Student: The target is an Abi family protein from Eubacteriales.

Target sequence: MVEVKEEKTFDEQIDILKSRGLIINDKEDAKFVLSNVNYYRFTAYLLSFKNDDGSYKEGTTFEEVYDIYRFNKEFRILLTDLLGSIEIAFRA

Starting minibinder: SRKEEQIKIVRELILLGLNLGRENYPQTEIIKKEIKLIITILLSEITPFSKEEVAKLVEEVYNENF

The two are predicted to dock like this:
């Protein structure tokens, strides 16, 4: 019962994204990503790829959005480490 | 001067961030825009420079190196 409910949830999310024009080249990879990310944070990146009518911009792929999500997360971590040391220098 | 030294540090961090993005990610127009935005926001939060001032430095470093 629980397994069937969880599987349908991710499949349904993918169907919704595709119906809005998002290109998903690897459905199983997309399901894996959706099961492992903070959904609200990830959907914020999807908003950046949307037109005013709610459809996705032409040519937008799930892989592209995920690449930007990963980049943003990794890049902020790296810069936060570096900037922590430098922040002390600027505040002095 | 202290301000000149701070600008040098900020410009070096901008270049580091731009190079990191270029070396690891496809440089689509969206990714380029996101790189610049993230750098601007984070640096403006920890330096005495405004977002506008940092964004100007980001564009300058970008145009000088890319």
């Amino acid at each position: 019962m629980v397994e069937v409910k969880e599987e349908k949830t991710f499949d349904e999310q993918i169907d919704i994204l595709k119906s809005r024009g998002l290109i998903i080249n690897d459905k199983e990879d997309a399901k894996f990503v959706l099961s492992n990310v903070n959904y609200y944070r990830f959907t914020a990146y999807l908003l950046s790829f949307k037109n005013d009518d709610g459809s996705y911009k032409e040519g937008t792929t799930f892989e592209e959005v995920y690449d930007i999500y990963r980049f943003n997360k990794e890049f902020r971590i790296l810069l936060t480490d570096l900037l922590g040391s430098i922040e002390i220098a600027f505040r002095a | 001067s202290r301000k000149e030294e701070q600008i040098k540090i900020v410009r070096e961090l901008i270049l580091l961030g731009l190079n990191l993005g270029r070396e690891n990610y496809p440089q689509t127009e969206i990714i380029k825009k996101e790189i610049k935005l993230i750098i601007t926001i984070l640096l403006s939060e920890i330096t005495p420079f405004s977002k506008e001032e940092v964004a100007k430095l980001v564009e300058e470093v970008y145009n000088e190196n890319f």

Tutor: Every structure and binding outcome here is computed rather than measured.

Student: The first step is Y25F+I46R on the binder. Loop residue Y25 touches target F71 and hydrogen-bonds to E74, while I46, in helix 2, meets target L83. How does the variant compare with the start?

Tutor: Its predicted affinity matches closely, so the start remains the running best. F25 lacks the hydrogen bond but lies against target F71, E74 and F75, which may compensate. R46 still reaches L83.

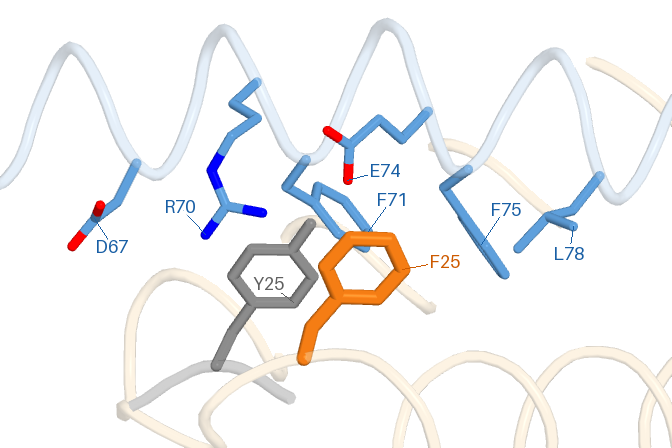
Y25F near target F71, E74 and F75, with the old side chain gray, the new one orange and target residues blue. Throughout, dashed lines are the polar contacts of just the one model drawn; some don't hold up in repeat predictions, and the text doesn't count them.

Student: Binder I38, in helix 2, rests on target N72 and F75. Should I38V go into affinity maturation?

Tutor: It is optional, as predicted binding seems unaffected, and we leave it out. V38 touches target F75 and R76, and binder E45 gains a salt bridge to R76, perhaps offsetting the smaller side chain.

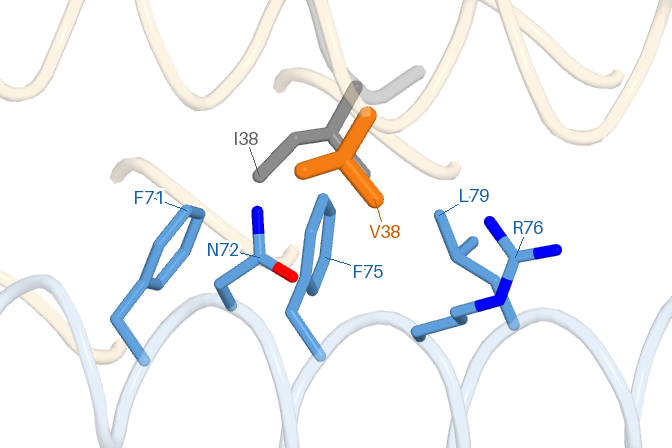
I38V with target N72, F75 and R76.

Student: What does Y25H+I38H, at those same two sites, do to binding?

Tutor: It greatly strengthens predicted binding and becomes the running best. The binder shifts, and H25 hydrogen-bonds to target D67 and E74 while touching R70 and F71. H38 hydrogen-bonds to target N72 and meets Y45, I68 and F71. Histidine's polar ring plausibly suits these mixed polar and aromatic surroundings, but neither replacement can be credited alone.

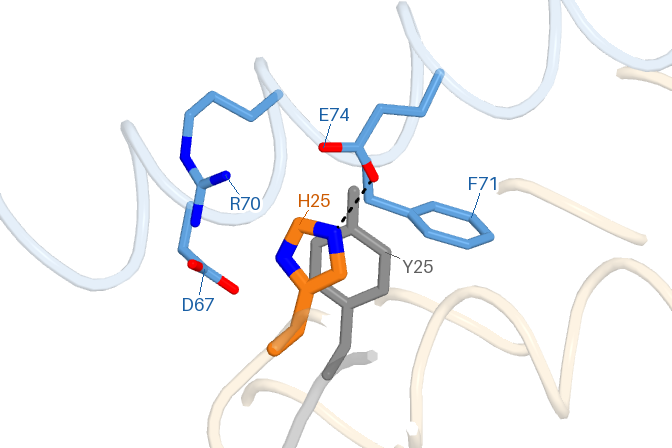
Y25H with target D67, R70, F71 and E74.

Student: In binder helix 2, I31 touches target E64 and I68, and L43 touches F75 and L79. Estimate the effect of I31T+L43F.

Tutor: It likely impairs binding severely, so we drop it. Both new residues keep those partners, but binder H25 loses its bond to target D67, and binder I9 leaves F90. The altered side-chain shapes may disturb the fit farther away.

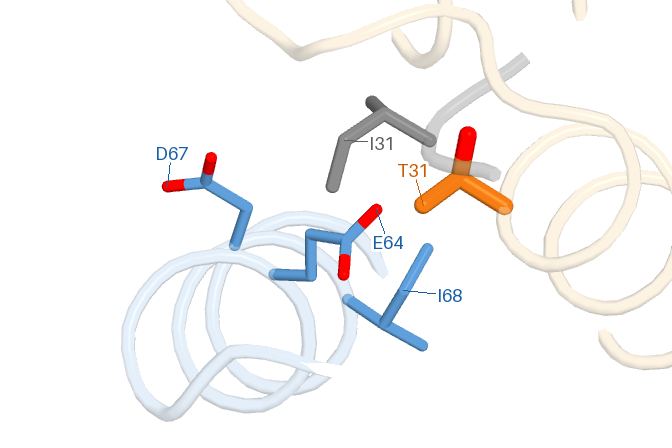
I31T with target E64, D67 and I68.

Student: Binder P26, in the loop, touches target D67. E34, in helix 2, hydrogen-bonds to target S48 and meets F49 and I68. Is P26S+E34R better, worse or the same?

Tutor: The same, by prediction, so the running best stands. The S26 backbone bonds to target D67. R34 keeps its partners and adds a bond to the S48 backbone, but repulsion from nearby target K57 may cancel any gain.

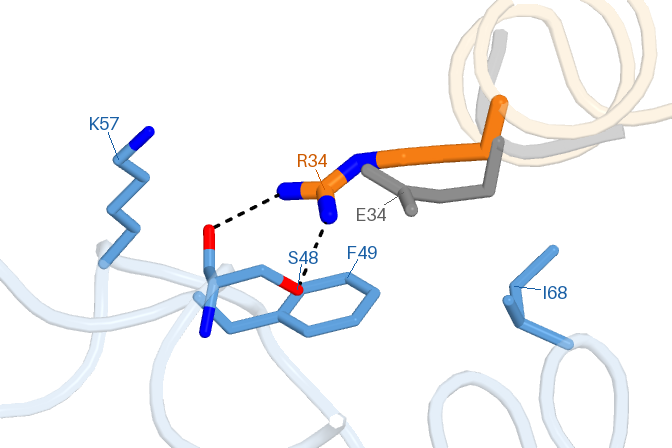
E34R with target S48, F49, K57 and I68.

Student: How does E34G, which removes that side chain, compare?

Tutor: It stays close to the running best in predicted affinity and is not adopted. G34 only grazes target I68, while binder T28 gains a hydrogen bond to target E64. The bond to S48 appears dispensable.

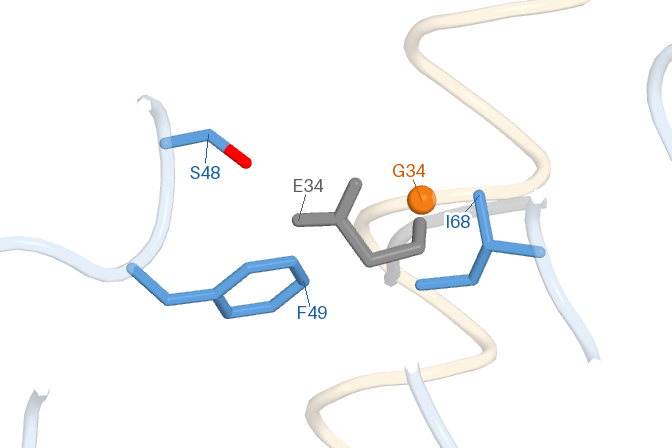
E34G with target S48, F49 and I68.

Student: Binder V10, in helix 1, rests on target F90, and I46 now meets L79 and I86. Should V10Y+I46P go forward?

Tutor: No, it seems to undermine binding badly, and the prediction finds no reliable placement for the binder. Proline could disrupt the end of helix 2, or tyrosine could crowd target F90.

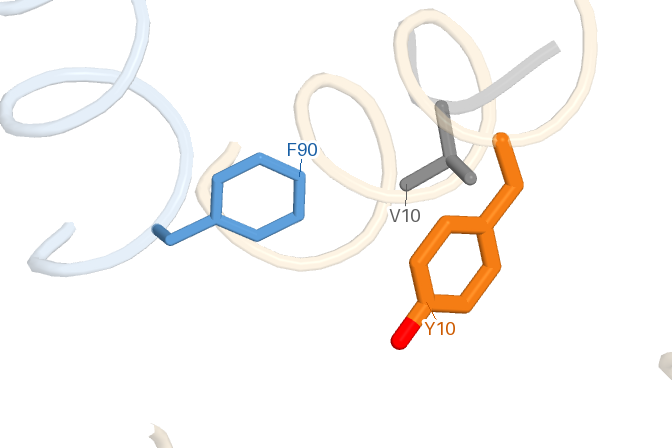
V10Y laid onto the earlier design's pose, with target F90.

Student: In binder helix 2, L37 brushes target S48, and L43 sits against F75 and L79. What does L37I+L43H do?

Tutor: It sharply weakens predicted binding and is discarded. With no trustworthy complex to inspect, I can only suspect that polar histidine suits that hydrophobic patch poorly.

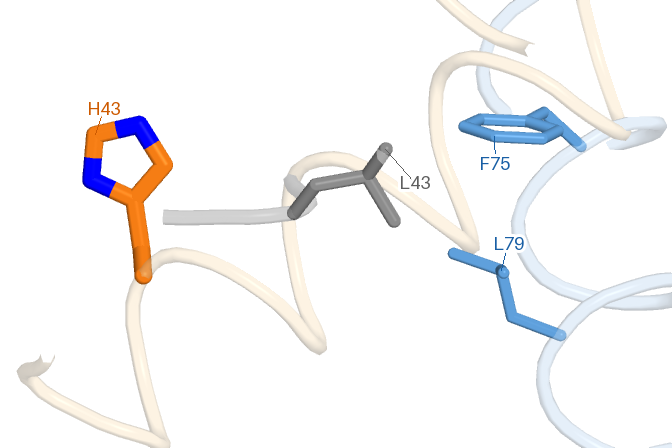
L43H laid onto the earlier design's pose, with target F75 and L79.

Student: Binder I9, in helix 1, touches target A89 and F90. What is your estimate for I9T?

Tutor: It likely impairs binding greatly, so I9 stays. T9 keeps only F90, and hydrogen bonds from binder Q6 to target A89 and binder H25 to target D67 disappear. This single replacement suggests that a larger, nonpolar side chain here helps seat the whole binder.

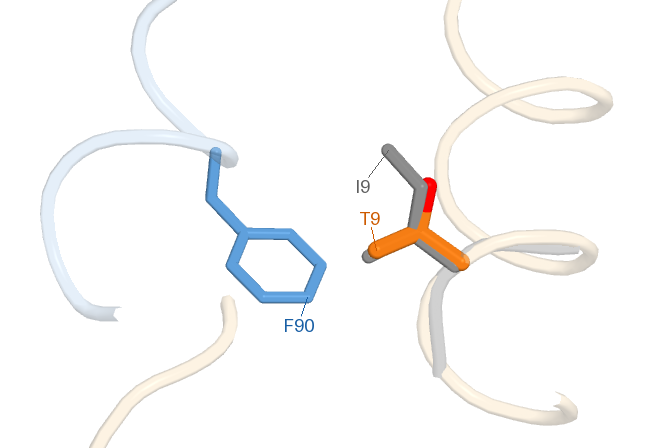
I9T with target F90, the old binder laid onto the new pose.

Student: Binder L37 skims target S48, and I46 contacts L79 and I86. Is L37A+I46M better, worse or the same?

Tutor: Worse in the prediction, so it is set aside. A37 has no lasting contact, and M46 reaches target L83, G84, I86 and E87. The binder shifts and loses Q6's bond to target A89, so the new contacts may come at the expense of the earlier fit.

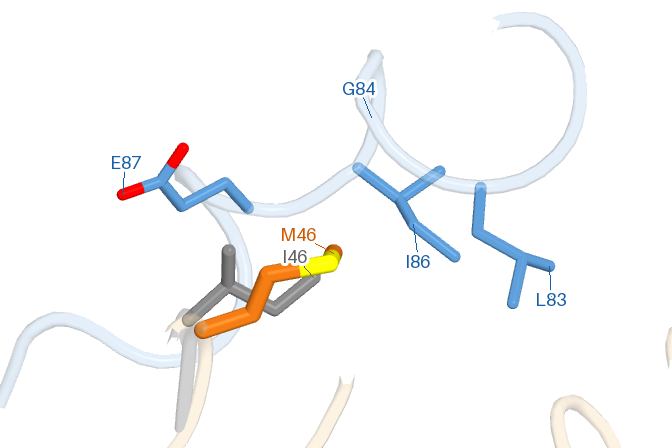
I46M with target L83, G84, I86 and E87, the old binder laid onto the new pose.

Student: Binder V10 lies against target F90. How does V10I compare?

Tutor: Predicted affinity is about level, and V10 stays. I10 makes only faint contact with F90, so its extra carbon apparently adds nothing useful.

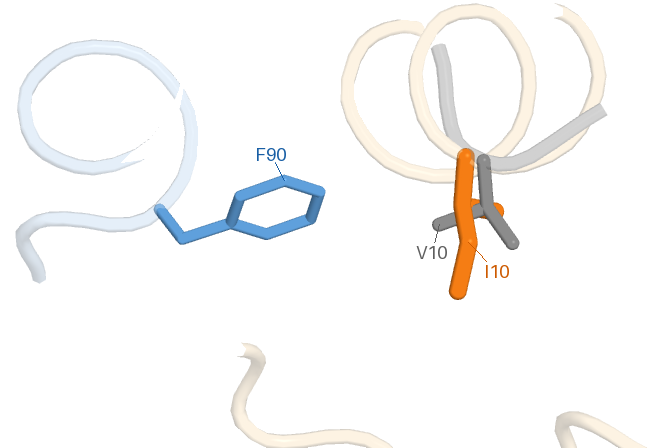
V10I with target F90.

Student: Binder G21, in helix 1, grazes target F71. H38 bonds to target N72 and touches Y45, I68 and F71. Should G21Y+H38N go forward?

Tutor: It is optional, with predicted binding seemingly unaffected, so we pass. Y21 hardly engages F71 either. N38 retains F71 and the N72 bond, suggesting that the histidine ring is replaceable.

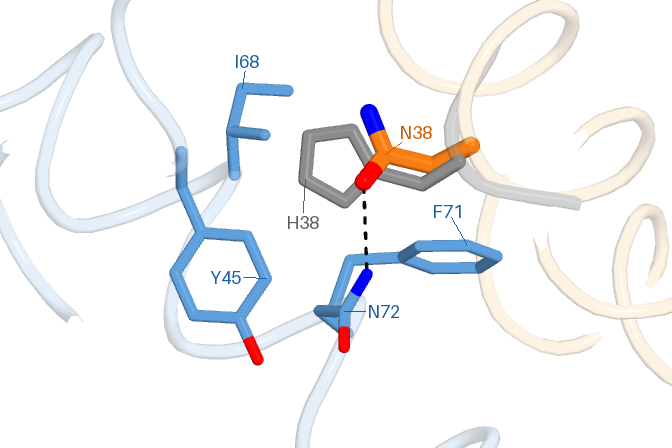
H38N with target Y45, I68, F71 and N72.

Student: Binder L16, in helix 1, touches target L78, and L42, in helix 2, touches F75 and R76. What does L16R+L42N do?

Tutor: It strengthens predicted binding and becomes the running best. R16 still meets L78. N42 keeps both partners and hydrogen-bonds to target N72 and R76, which leucine's side chain cannot do. That may explain the gain, though R16 could contribute.

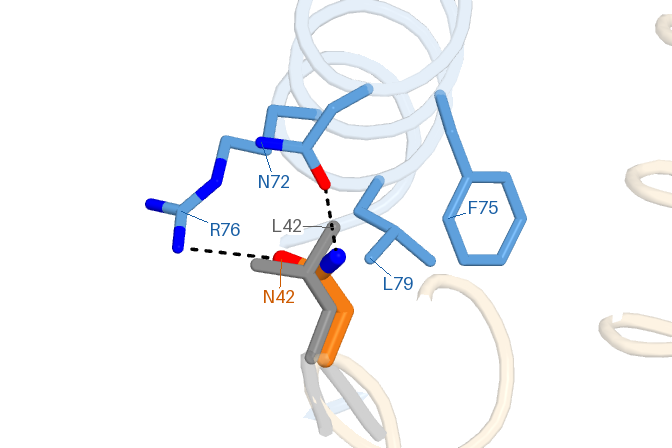
L42N with target N72, F75, R76 and L79.

Student: Binder R2, at the start of helix 1, touches target A92, and P26 touches D67. Estimate the effect of R2N+P26F.

Tutor: It likely impairs binding heavily and is dropped. N2 bonds to the target's A89 backbone, and F26 meets D67, R70 and F71. However, the binder shifts, its I9 leaves target F90, and its H25 loses the D67 bond. Those losses may outweigh the gains.

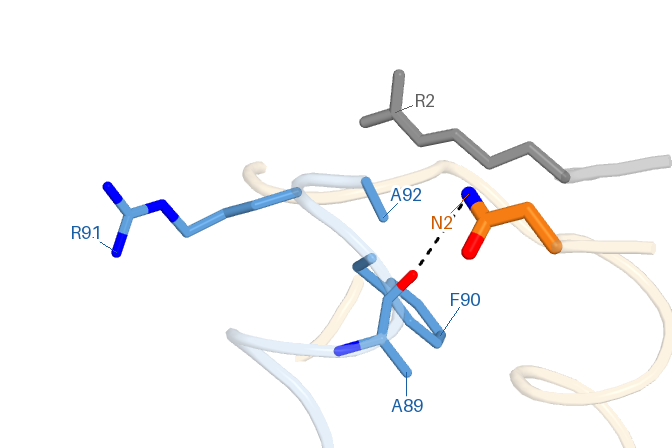
R2N with target A89, F90, R91 and A92.

Student: Binder I30, in helix 2, touches target F49, and H38 now meets Y45, I68 and F71. Is I30R+H38V better, worse or the same?

Tutor: The same in predicted binding, so nothing is carried forward. R30 keeps F49, adding a hydrogen bond to target T60 and a salt bridge to E64. V38 touches target F71 and N72. The two effects may cancel, or both may be small.

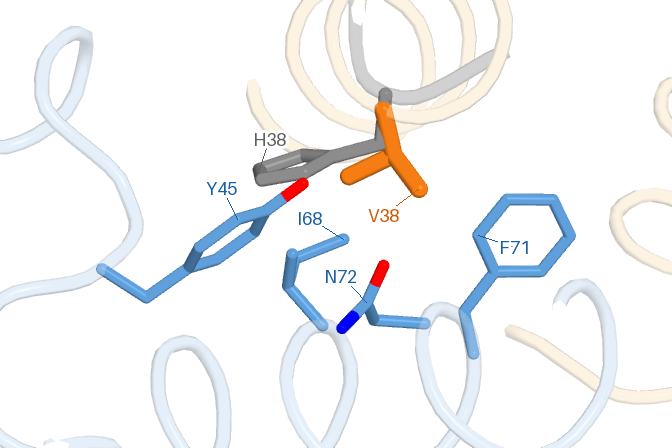
H38V with target Y45, I68, F71 and N72.

Student: Binder E34 now touches target F49 and I68, without the S48 bond. How does E34G compare in this setting?

Tutor: It is predicted to outperform the running best and takes its place. G34 scarcely reaches either residue, while binder T28 bonds to target E64 and binder N42 gains L79. Glutamate may be less useful without its S48 bond, but the contacts do not fully explain why this replacement was neutral earlier.

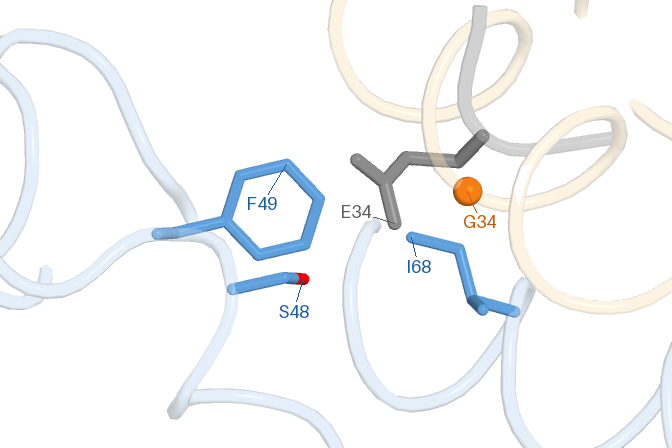
E34G with target S48, F49 and I68.

Student: Which design is best overall?

Tutor: The one carrying L16R+Y25H+E34G+I38H+L42N, with a confidently modelled interface and far better predicted binding than the start.

Its sequence: SRKEEQIKIVRELILRGLNLGRENHPQTEIIKKGIKLHITINLSEITPFSKEEVAKLVEEVYNENF

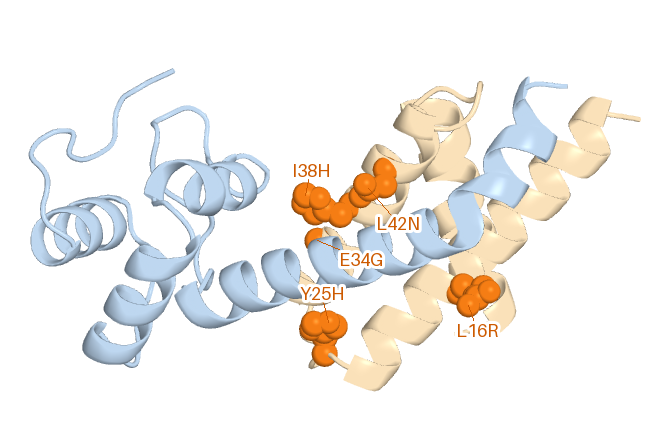
The final complex, target pale blue and binder pale orange, with side chains that differ from the start as orange spheres.

Student: What does this target want from a binder?

Tutor: The predictions favor a hydrophobic core with well-placed polar partners. Binder I9, V10 and L13 cover target F90 and I86, while L20, I35, I39, L43 and I46 cover F71, F75, L79 and I86. Of these, I9 has the clearest individual support.

They also favor histidine at binder 25, bridging target D67 and E74, and asparagine at 42, bonding to N72 and R76, although each arrives with another replacement. Binder 38 accepts several side chains, and glycine suits 34 in the final setting.

They disfavor threonine at binder 9. Only paired replacements argue against phenylalanine or histidine at 43 and proline or methionine at 46. Above all, avoid adding local contacts at the cost of binder H25's bond to target D67 or the helix 1 contacts around target A89 and F90.